# A nanobody against a Rhodospirillaceae cyclase

The target is a protein annotated as a cyclase, or possibly one domain of it, from a Rhodospirillaceae bacterium. Its site is largely helical, mixing acidic and polar side chains with methionines and a phenylalanine. The binder is a 124-residue nanobody, and both chains are numbered sequentially, without an antibody numbering scheme. Binding has not been measured; all structures and outcomes here are computed predictions.

Target sequence: MDVHVIVKLKSSYQDWHNLFLKDADNRSNICDESRTLVGQVNESTAVITLFEVNKAAMEGMMTDPEFKRMTADYVDEHIVYSLTPL

Starting binder: QVQLVESGGGLVQAGDSLRVSCAGSGFEFDGYVMGWFRQAPGKEREFVASIQTNGKTNYADSVRGRFTISRDNAESMMYLQMNSLKPEDTAVYYCAAGLYGGYRALIPRLYKYWGQGTQVTVSS

The two are predicted to dock like this:
Amino acid sequence: MDVHVIVKLKSSYQDWHNLFLKDADNRSNICDESRTLVGQVNESTAVITLFEVNKAAMEGMMTDPEFKRMTADYVDEHIVYSLTPL
Amino acid sequence: QVQLVESGGGLVQAGDSLRVSCAGSGFEFDGYVMGWFRQAPGKEREFVASIQTNGKTNYADSVRGRFTISRDNAESMMYLQMNSLKPEDTAVYYCAAGLYGGYRALIPRLYKYWGQGTQVTVSS
């Protein structure tokens, strides 16, 4: 499946984006990282599109307290939508 | 209930091969990074190998080229083929399941589930 994520930031976009780039090998466990899209909406909002997402892997990570701890200084909220091509 | 059960350990001579296995149950196996760690007496647990959900592997330098990790998601099994065994490979081998790949797969505390271990002893 494909997903879109709205990221509400605590940190600057640049600080969050540096963390995001560093974690590419971890994301390759979840999705086809070669297709990943990331963008800045403004200083407090980023967007991510992930393709070919492994549902079990993503659900496990998103509900894990360690993931929340790792992102706590950078992210207020992840808002996730499933995507279906037209 | 989540379980990881290792099997296939034993006593072998230096230069021999051995295959250890890990059976997973009680979780969605195909959504987990699987790893092998080992611990010799009086030493800290050390990373041996990991395999991501997509089959990407990583190995400790001390075993690269001699050990091969694999997984069978349909059977919820992980394997470690150990060739050219050395006395230094003597340890208890643990399988582990975690949610994080990449460099995080080297870090024991990030693995959620652990087996009880299987002993591998390599005599000279």
């Amino acid at each position: 499946m494909d997903v879109h994520v709205i990221v509400k930031l605590k940190s600057s976009y640049q600080d969050w984006h540096n963390l995001f780039l560093k974690d590419a090998d971890n994301r390759s466990n979840i999705c086809d990282e070669s297709r990943t899209l990331v963008g800045q909406v403004n200083e407090s909002t980023a967007v991510i599109t992930l393709f070919e997402v492994n549902k079990a892997a993503m659900e496990g990570m998103m509900t894990d307290p360690e993931f929340k701890r790792m992102t706590a200084d950078y992210v207020d909220e992840h808002i996730v939508y499933s995507l279906t091509p037209l | 209930q989540v379980q990881l059960v290792e099997s296939g350990g034993g006593l072998v001579q230096a230069g021999d091969s051995l295959r250890v296995s890990c059976a997973g149950s009680g979780f969605e196996f195909d959504g987990y990074v699987m790893g092998w760690f080992r611990q010799a007496p009086g030493k800290e647990r050390e990373f041996v190998a990991s395999i991501q959900t997509n089959g990407k592997t990583n190995y400790a330098d001390s075993v690269r080229g001699r050990f091969t990790i694999s997984r069978d998601n349909a059977e919820s099994m992980m394997y470690l083929q150990m060739n050219s065994l050395k006395p230094e490979d003597t340890a208890v081998y643990y399988c582990a399941a975690g949610l994080y790949g990449g460099y995080r797969a080297l870090i024991p505390r990030l693995y959620k589930y652990w087996g009880q271990g299987t002993q591998v002893t390599v005599s000279s």

The binder's CDR2 loop meets target residues D25, S28 and N29, while CDR3 spans D23, N26 and the stretch from G60 to M70. CDR1 touches the target's A56. Each round alters the incumbent, the best design so far, and is judged against it.

## CDR3 and its neighboring loops

Round 1 combines T53->E and L99->Q. The binder's T53 hydrogen-bonds to target N29 in several ways, and L99 rests against target G60 and D64. Compared with the incumbent, the variant shows a large predicted loss of affinity. No reliable pose emerges. Glutamate may disrupt the close fit around N29, and glutamine makes a nonpolar contact polar, but their effects cannot be separated.

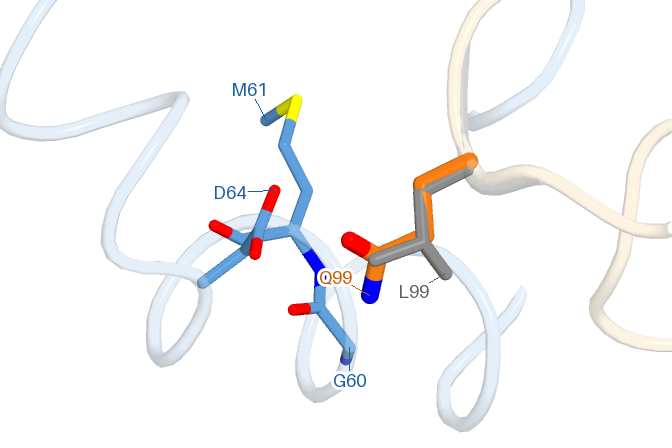
L99->Q is laid onto the incumbent's pose near G60, M61 and D64, with the old side chain gray, the new one orange and target residues blue. Here and below, any dashes link polar atoms that lie close in one sampled model; the discussion ignores those that don't recur across predictions.

Round 2 pairs D30->S with L99->I. The binder's D30 only grazes target N54 and A56, while L99 lies on G60 and D64. The pair's predicted affinity trails the incumbent's. The variant's placement is uncertain. Isoleucine keeps leucine's bulk in a different shape and may fit poorly, although the serine could equally be responsible.

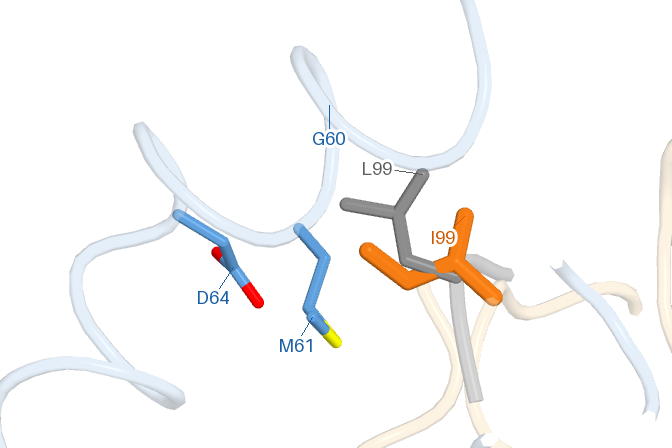
L99->I is shown beside target G60, M61 and D64.

Round 3 makes R104->F, replacing an arginine that forms a salt bridge with target D23 and leans on M70. Given this change, the binder is predicted to bind much worse. It has no dependable pose. One possible reason is that a wholly nonpolar ring offers nothing to the polar D23 and N26 nearby.

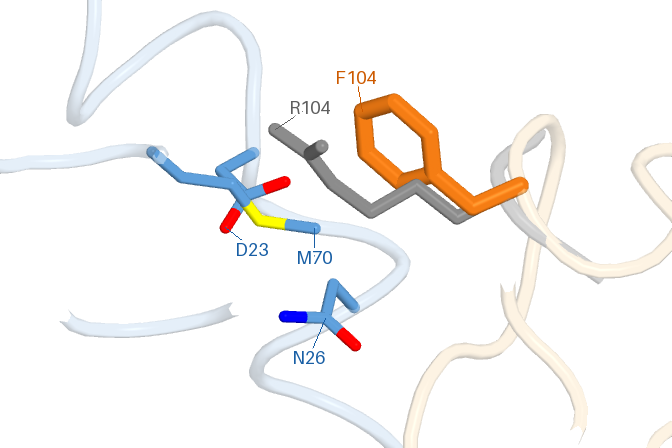
R104->F is laid onto the incumbent's pose near target D23, N26 and M70.

Round 4 tries G101->I, where the binder's backbone hydrogen-bonds to target N26. The modelled affinity falls far below the incumbent's, and the complex cannot be placed with confidence. Glycine allows close approach and unusual backbone angles, and a branched side chain probably compromises one or both.

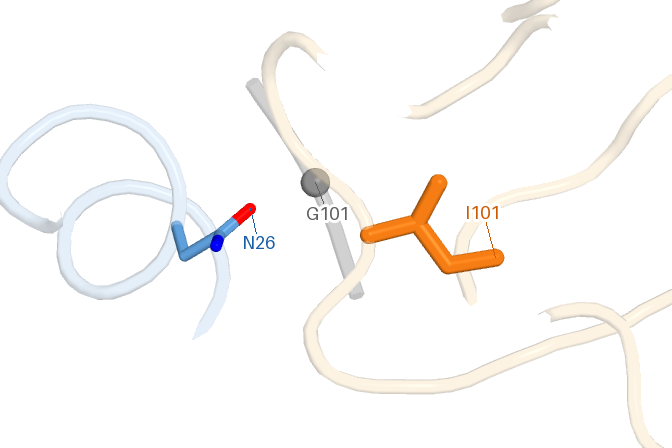
G101->I is shown beside target N26.

## The contacts with A56, S28 and N29

Round 5 makes E28->T in CDR1, where the glutamate lies against target A56. The predicted affinity exceeds the incumbent's, and T28 is carried forward. Threonine keeps the A56 contact, and the binder's Y100 gains packing against target D64. A short, uncharged side chain plausibly suits alanine's methyl group, and shedding a negative charge may help near an acidic site.

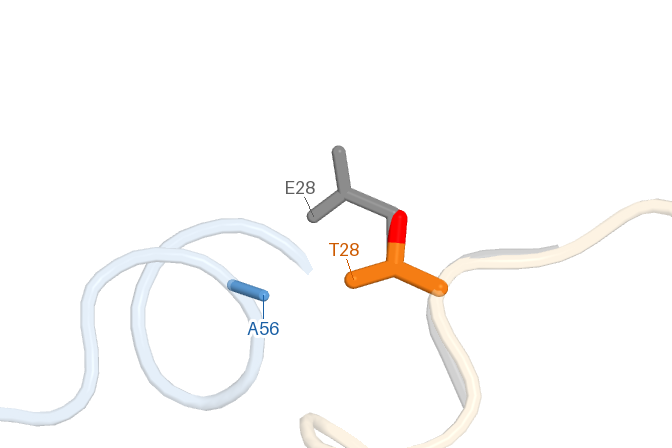
E28->T is shown beside target A56.

Round 6 introduces Q52->R in CDR2. The glutamine hydrogen-bonds to target S28 and sits against N29. With arginine, the binder is expected to bind much worse, and no convincing pose is found. Although the target's D25 offers an opposite charge nearby, arginine may simply be too long for the space.

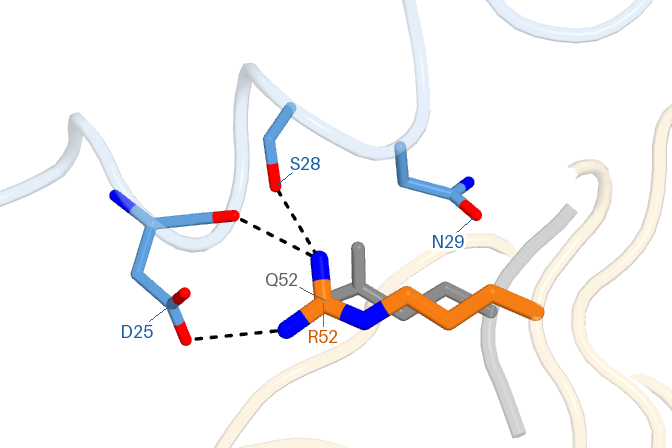
Q52->R is shown with target D25, S28 and N29.

Round 7 combines Q52->G with Y100->V. Besides Q52's contacts with S28 and N29, this involves a tyrosine that touches target N26, M61, D64, E66 and M70 and hydrogen-bonds to D64 and the F67 backbone. The variant shows a large computed drop in affinity and lacks a trustworthy pose. Both changes remove bulk and hydrogen-bonding groups, so either could account for it.

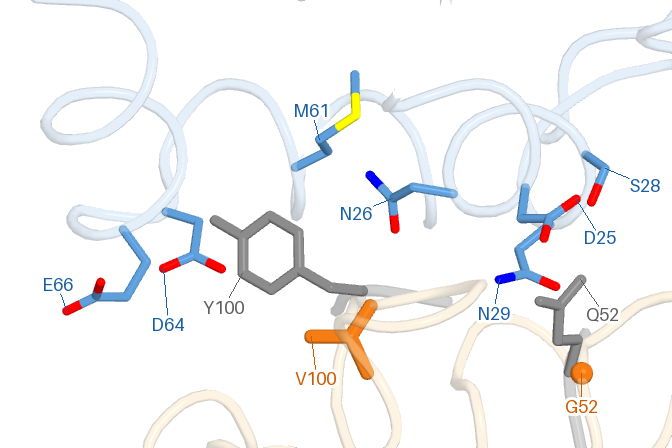
Y100->V and Q52->G are shown with target D25, N26, S28, N29, M61, D64 and E66.

## CDR3 around the target's D64

Round 8 makes K112->F at a lysine that only brushes target D64. The predicted affinity falls far short of the incumbent's, with no well-defined pose. So light a contact hardly explains this, though lysine's charge may matter at a distance or the ring may disturb the loop.

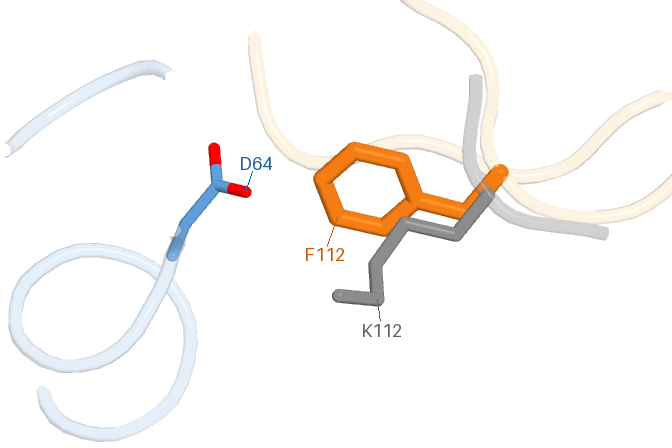
K112->F is shown beside target D64.

Round 9 joins Y100->K to G101->S, altering both the tyrosine's broad contact and the glycine whose backbone bonds to target N26. So altered, the binder is expected to bind much worse, and its position is unresolved. Lysine complements the nearby acids but probably cannot replace a ring's packing, and serine may crowd N26. Neither explanation is tested alone.

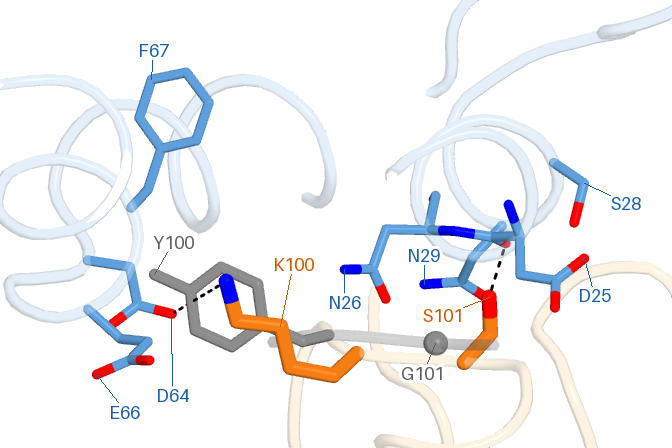
Y100->K and G101->S are shown with target D25, N26, S28, N29, D64, E66 and F67.

## Side-chain reach near N29 and G60

Round 10 tries Q52->N, shortening the amide that contacts target S28 and N29. Relative to the incumbent, the variant is predicted to lose affinity. Asparagine still rests on N29 but makes no hydrogen bond to S28. Taken with the arginine result, this suggests that glutamine's length suits the space.

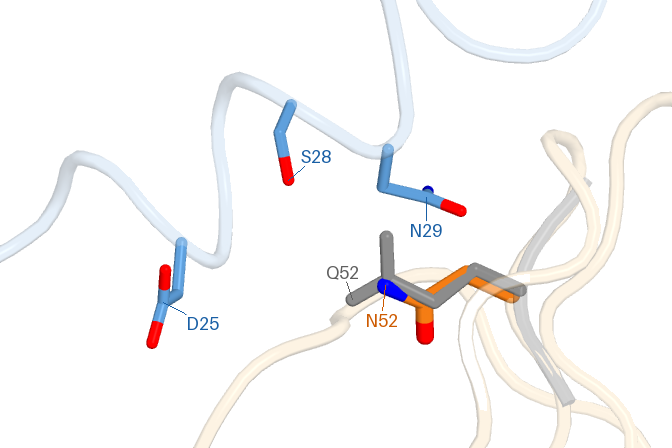
Q52->N is shown with target D25, S28 and N29.

Round 11 makes L99->V, at the leucine lying on target G60 and D64. The computed affinity greatly exceeds the incumbent's, and V99 is kept alongside T28. Valine retains both contacts and adds M61, while the binder's R104 now touches target N26. Being smaller than leucine, isoleucine or glutamine, valine probably lets the loop settle closer to the helix at G60.

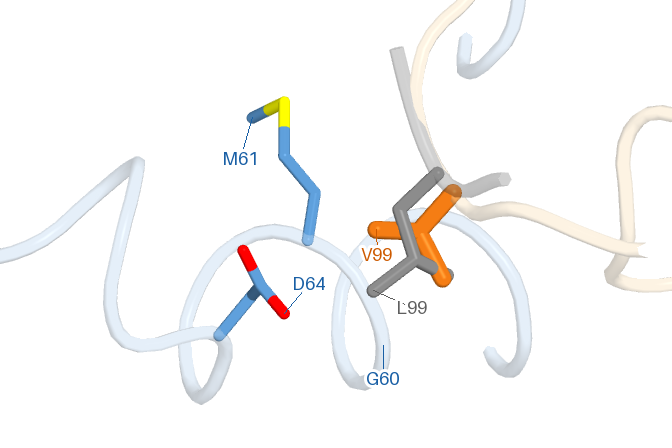
L99->V is shown beside target G60, M61 and D64.

Round 12 introduces V33->Q in CDR1, where valine presses against target N29. The binder is expected to bind worse. Glutamine scarcely reaches N29, and the contact between binder R104 and target N26 disappears. A compact side chain seems to support this surface better than a flexible, polar one.

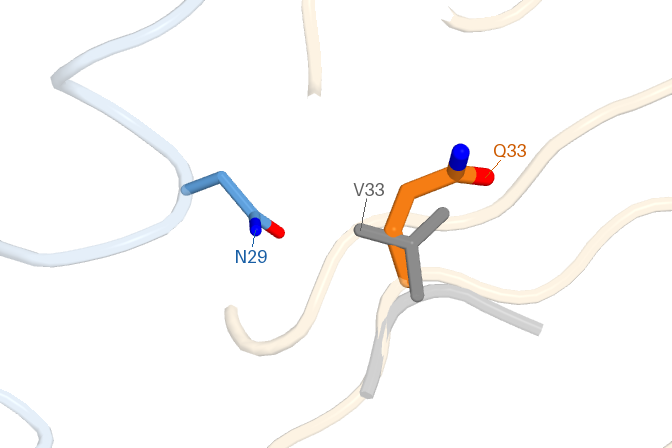
V33->Q is shown beside target N29.

Round 13 makes N54->Q in the binder, whose asparagine hydrogen-bonds to the backbone of target S28. The variant shows a predicted loss of affinity against the incumbent. The hydrogen bond survives, but R104 loses touch with N26. Accommodating the longer side chain may shift the binder.

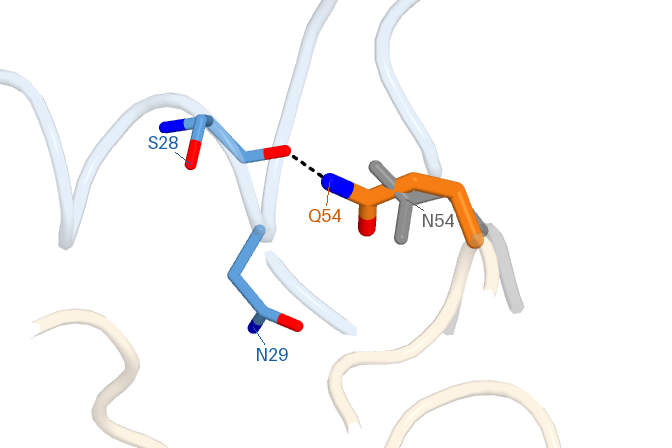
N54->Q is shown with target S28 and N29.

Round 14 tries N54->S at the same bond to the S28 backbone. The modelled affinity about equals the incumbent's, so asparagine stays. Serine makes no lasting contact with the target. The hydrogen bond therefore appears to contribute little, and avoiding extra length may matter more.

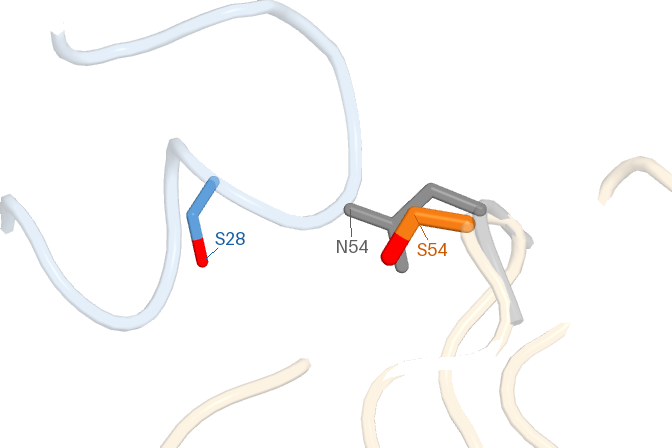
N54->S is shown beside target S28.

## CDR3 between D23 and M70

Round 15 combines Y103->P and R104->Y. The backbone of Y103 hydrogen-bonds to target D25, while R104 pairs with D23 and touches N26. With both changes, the binder is predicted to bind better, and both enter the incumbent. P103 only skims D25, and Y104 lies against N26 and M70. The binder's L110 picks up a contact with M70, while the salt bridges from binder positions 104 and 56 to D23 and D25 are lost.

Added packing may outweigh these charge pairs, and proline may stiffen the loop, but neither change can be credited alone. Tyrosine's hydroxyl could suit this polar edge better than the bare ring of round 3, although the surrounding binder sequence also differs.

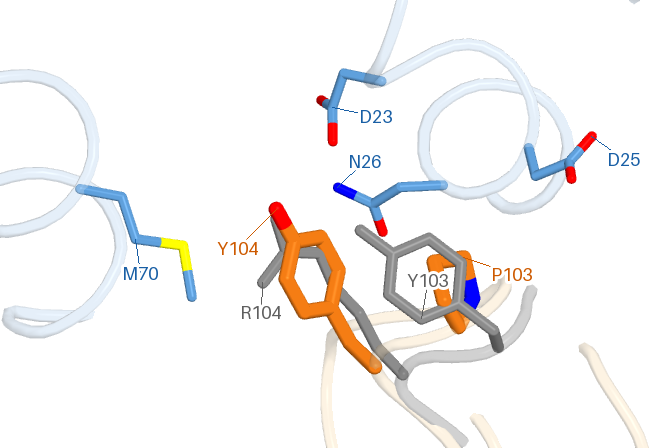
R104->Y and Y103->P are shown with target D23, D25, N26 and M70.

Round 16 applies V99->L and Y104->R, retaining P103. V99 contacts target G60, M61 and D64, and Y104 contacts N26 and M70. The variant shows a large predicted loss of affinity, so the incumbent stands. Arginine regains the D23 salt bridge and touches M70, and Y100 gains contact with N26. However, leucine misses M61, L110 leaves M70, and binder K112 loses a salt bridge with D64. Round 11 suggests that leucine bears at least part of the cost.

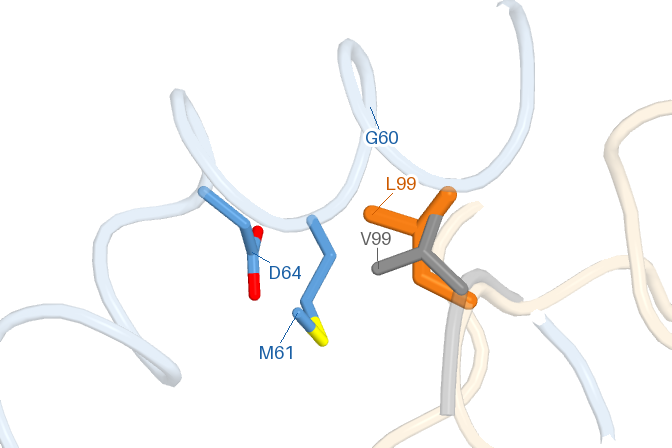
V99->L is shown beside target G60, M61 and D64.

## The whole interface

The best design overall comes from round 15 and carries E28->T, L99->V, Y103->P and R104->Y. It has a confidently modelled interface and is predicted to bind far better than the starting nanobody.

Final binder: QVQLVESGGGLVQAGDSLRVSCAGSGFTFDGYVMGWFRQAPGKEREFVASIQTNGKTNYADSVRGRFTISRDNAESMMYLQMNSLKPEDTAVYYCAAGVYGGPYALIPRLYKYWGQGTQVTVSS

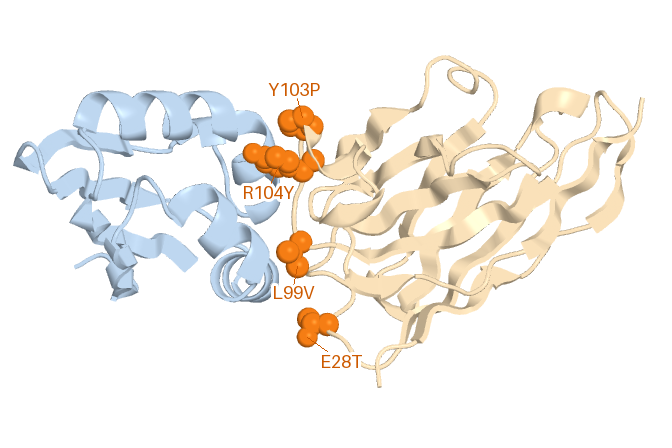
The final complex shows the target in pale blue, the binder in pale orange and the side chains that differ from the start as orange spheres.

The predictions favor a closely packed CDR3. Binder position 99 prefers a small, nonpolar valine against target G60, M61 and D64. Y100 supplies a broad ring with hydrogen bonds to D64 and the F67 backbone, though it is only ever changed with another residue. Glycine at 101 keeps the backbone near N26. P103 and Y104 are favored as a pair, with the tyrosine joining L110 on target M70, while binder R109 and K112 provide positive partners for E66 and D64.

Around target N29, the predictions favor retaining the binder's compact V33, medium-length Q52 and hydrogen-bonding T53. Position 54 accepts asparagine or serine, and position 28 prefers a short, neutral threonine against A56. They disfavor bulk at 99 and 101, longer side chains at 33, 52 and 54, shortening Q52, and phenylalanine at 112 or as a lone change at 104. On this target, close fit appears to matter more than keeping every salt bridge.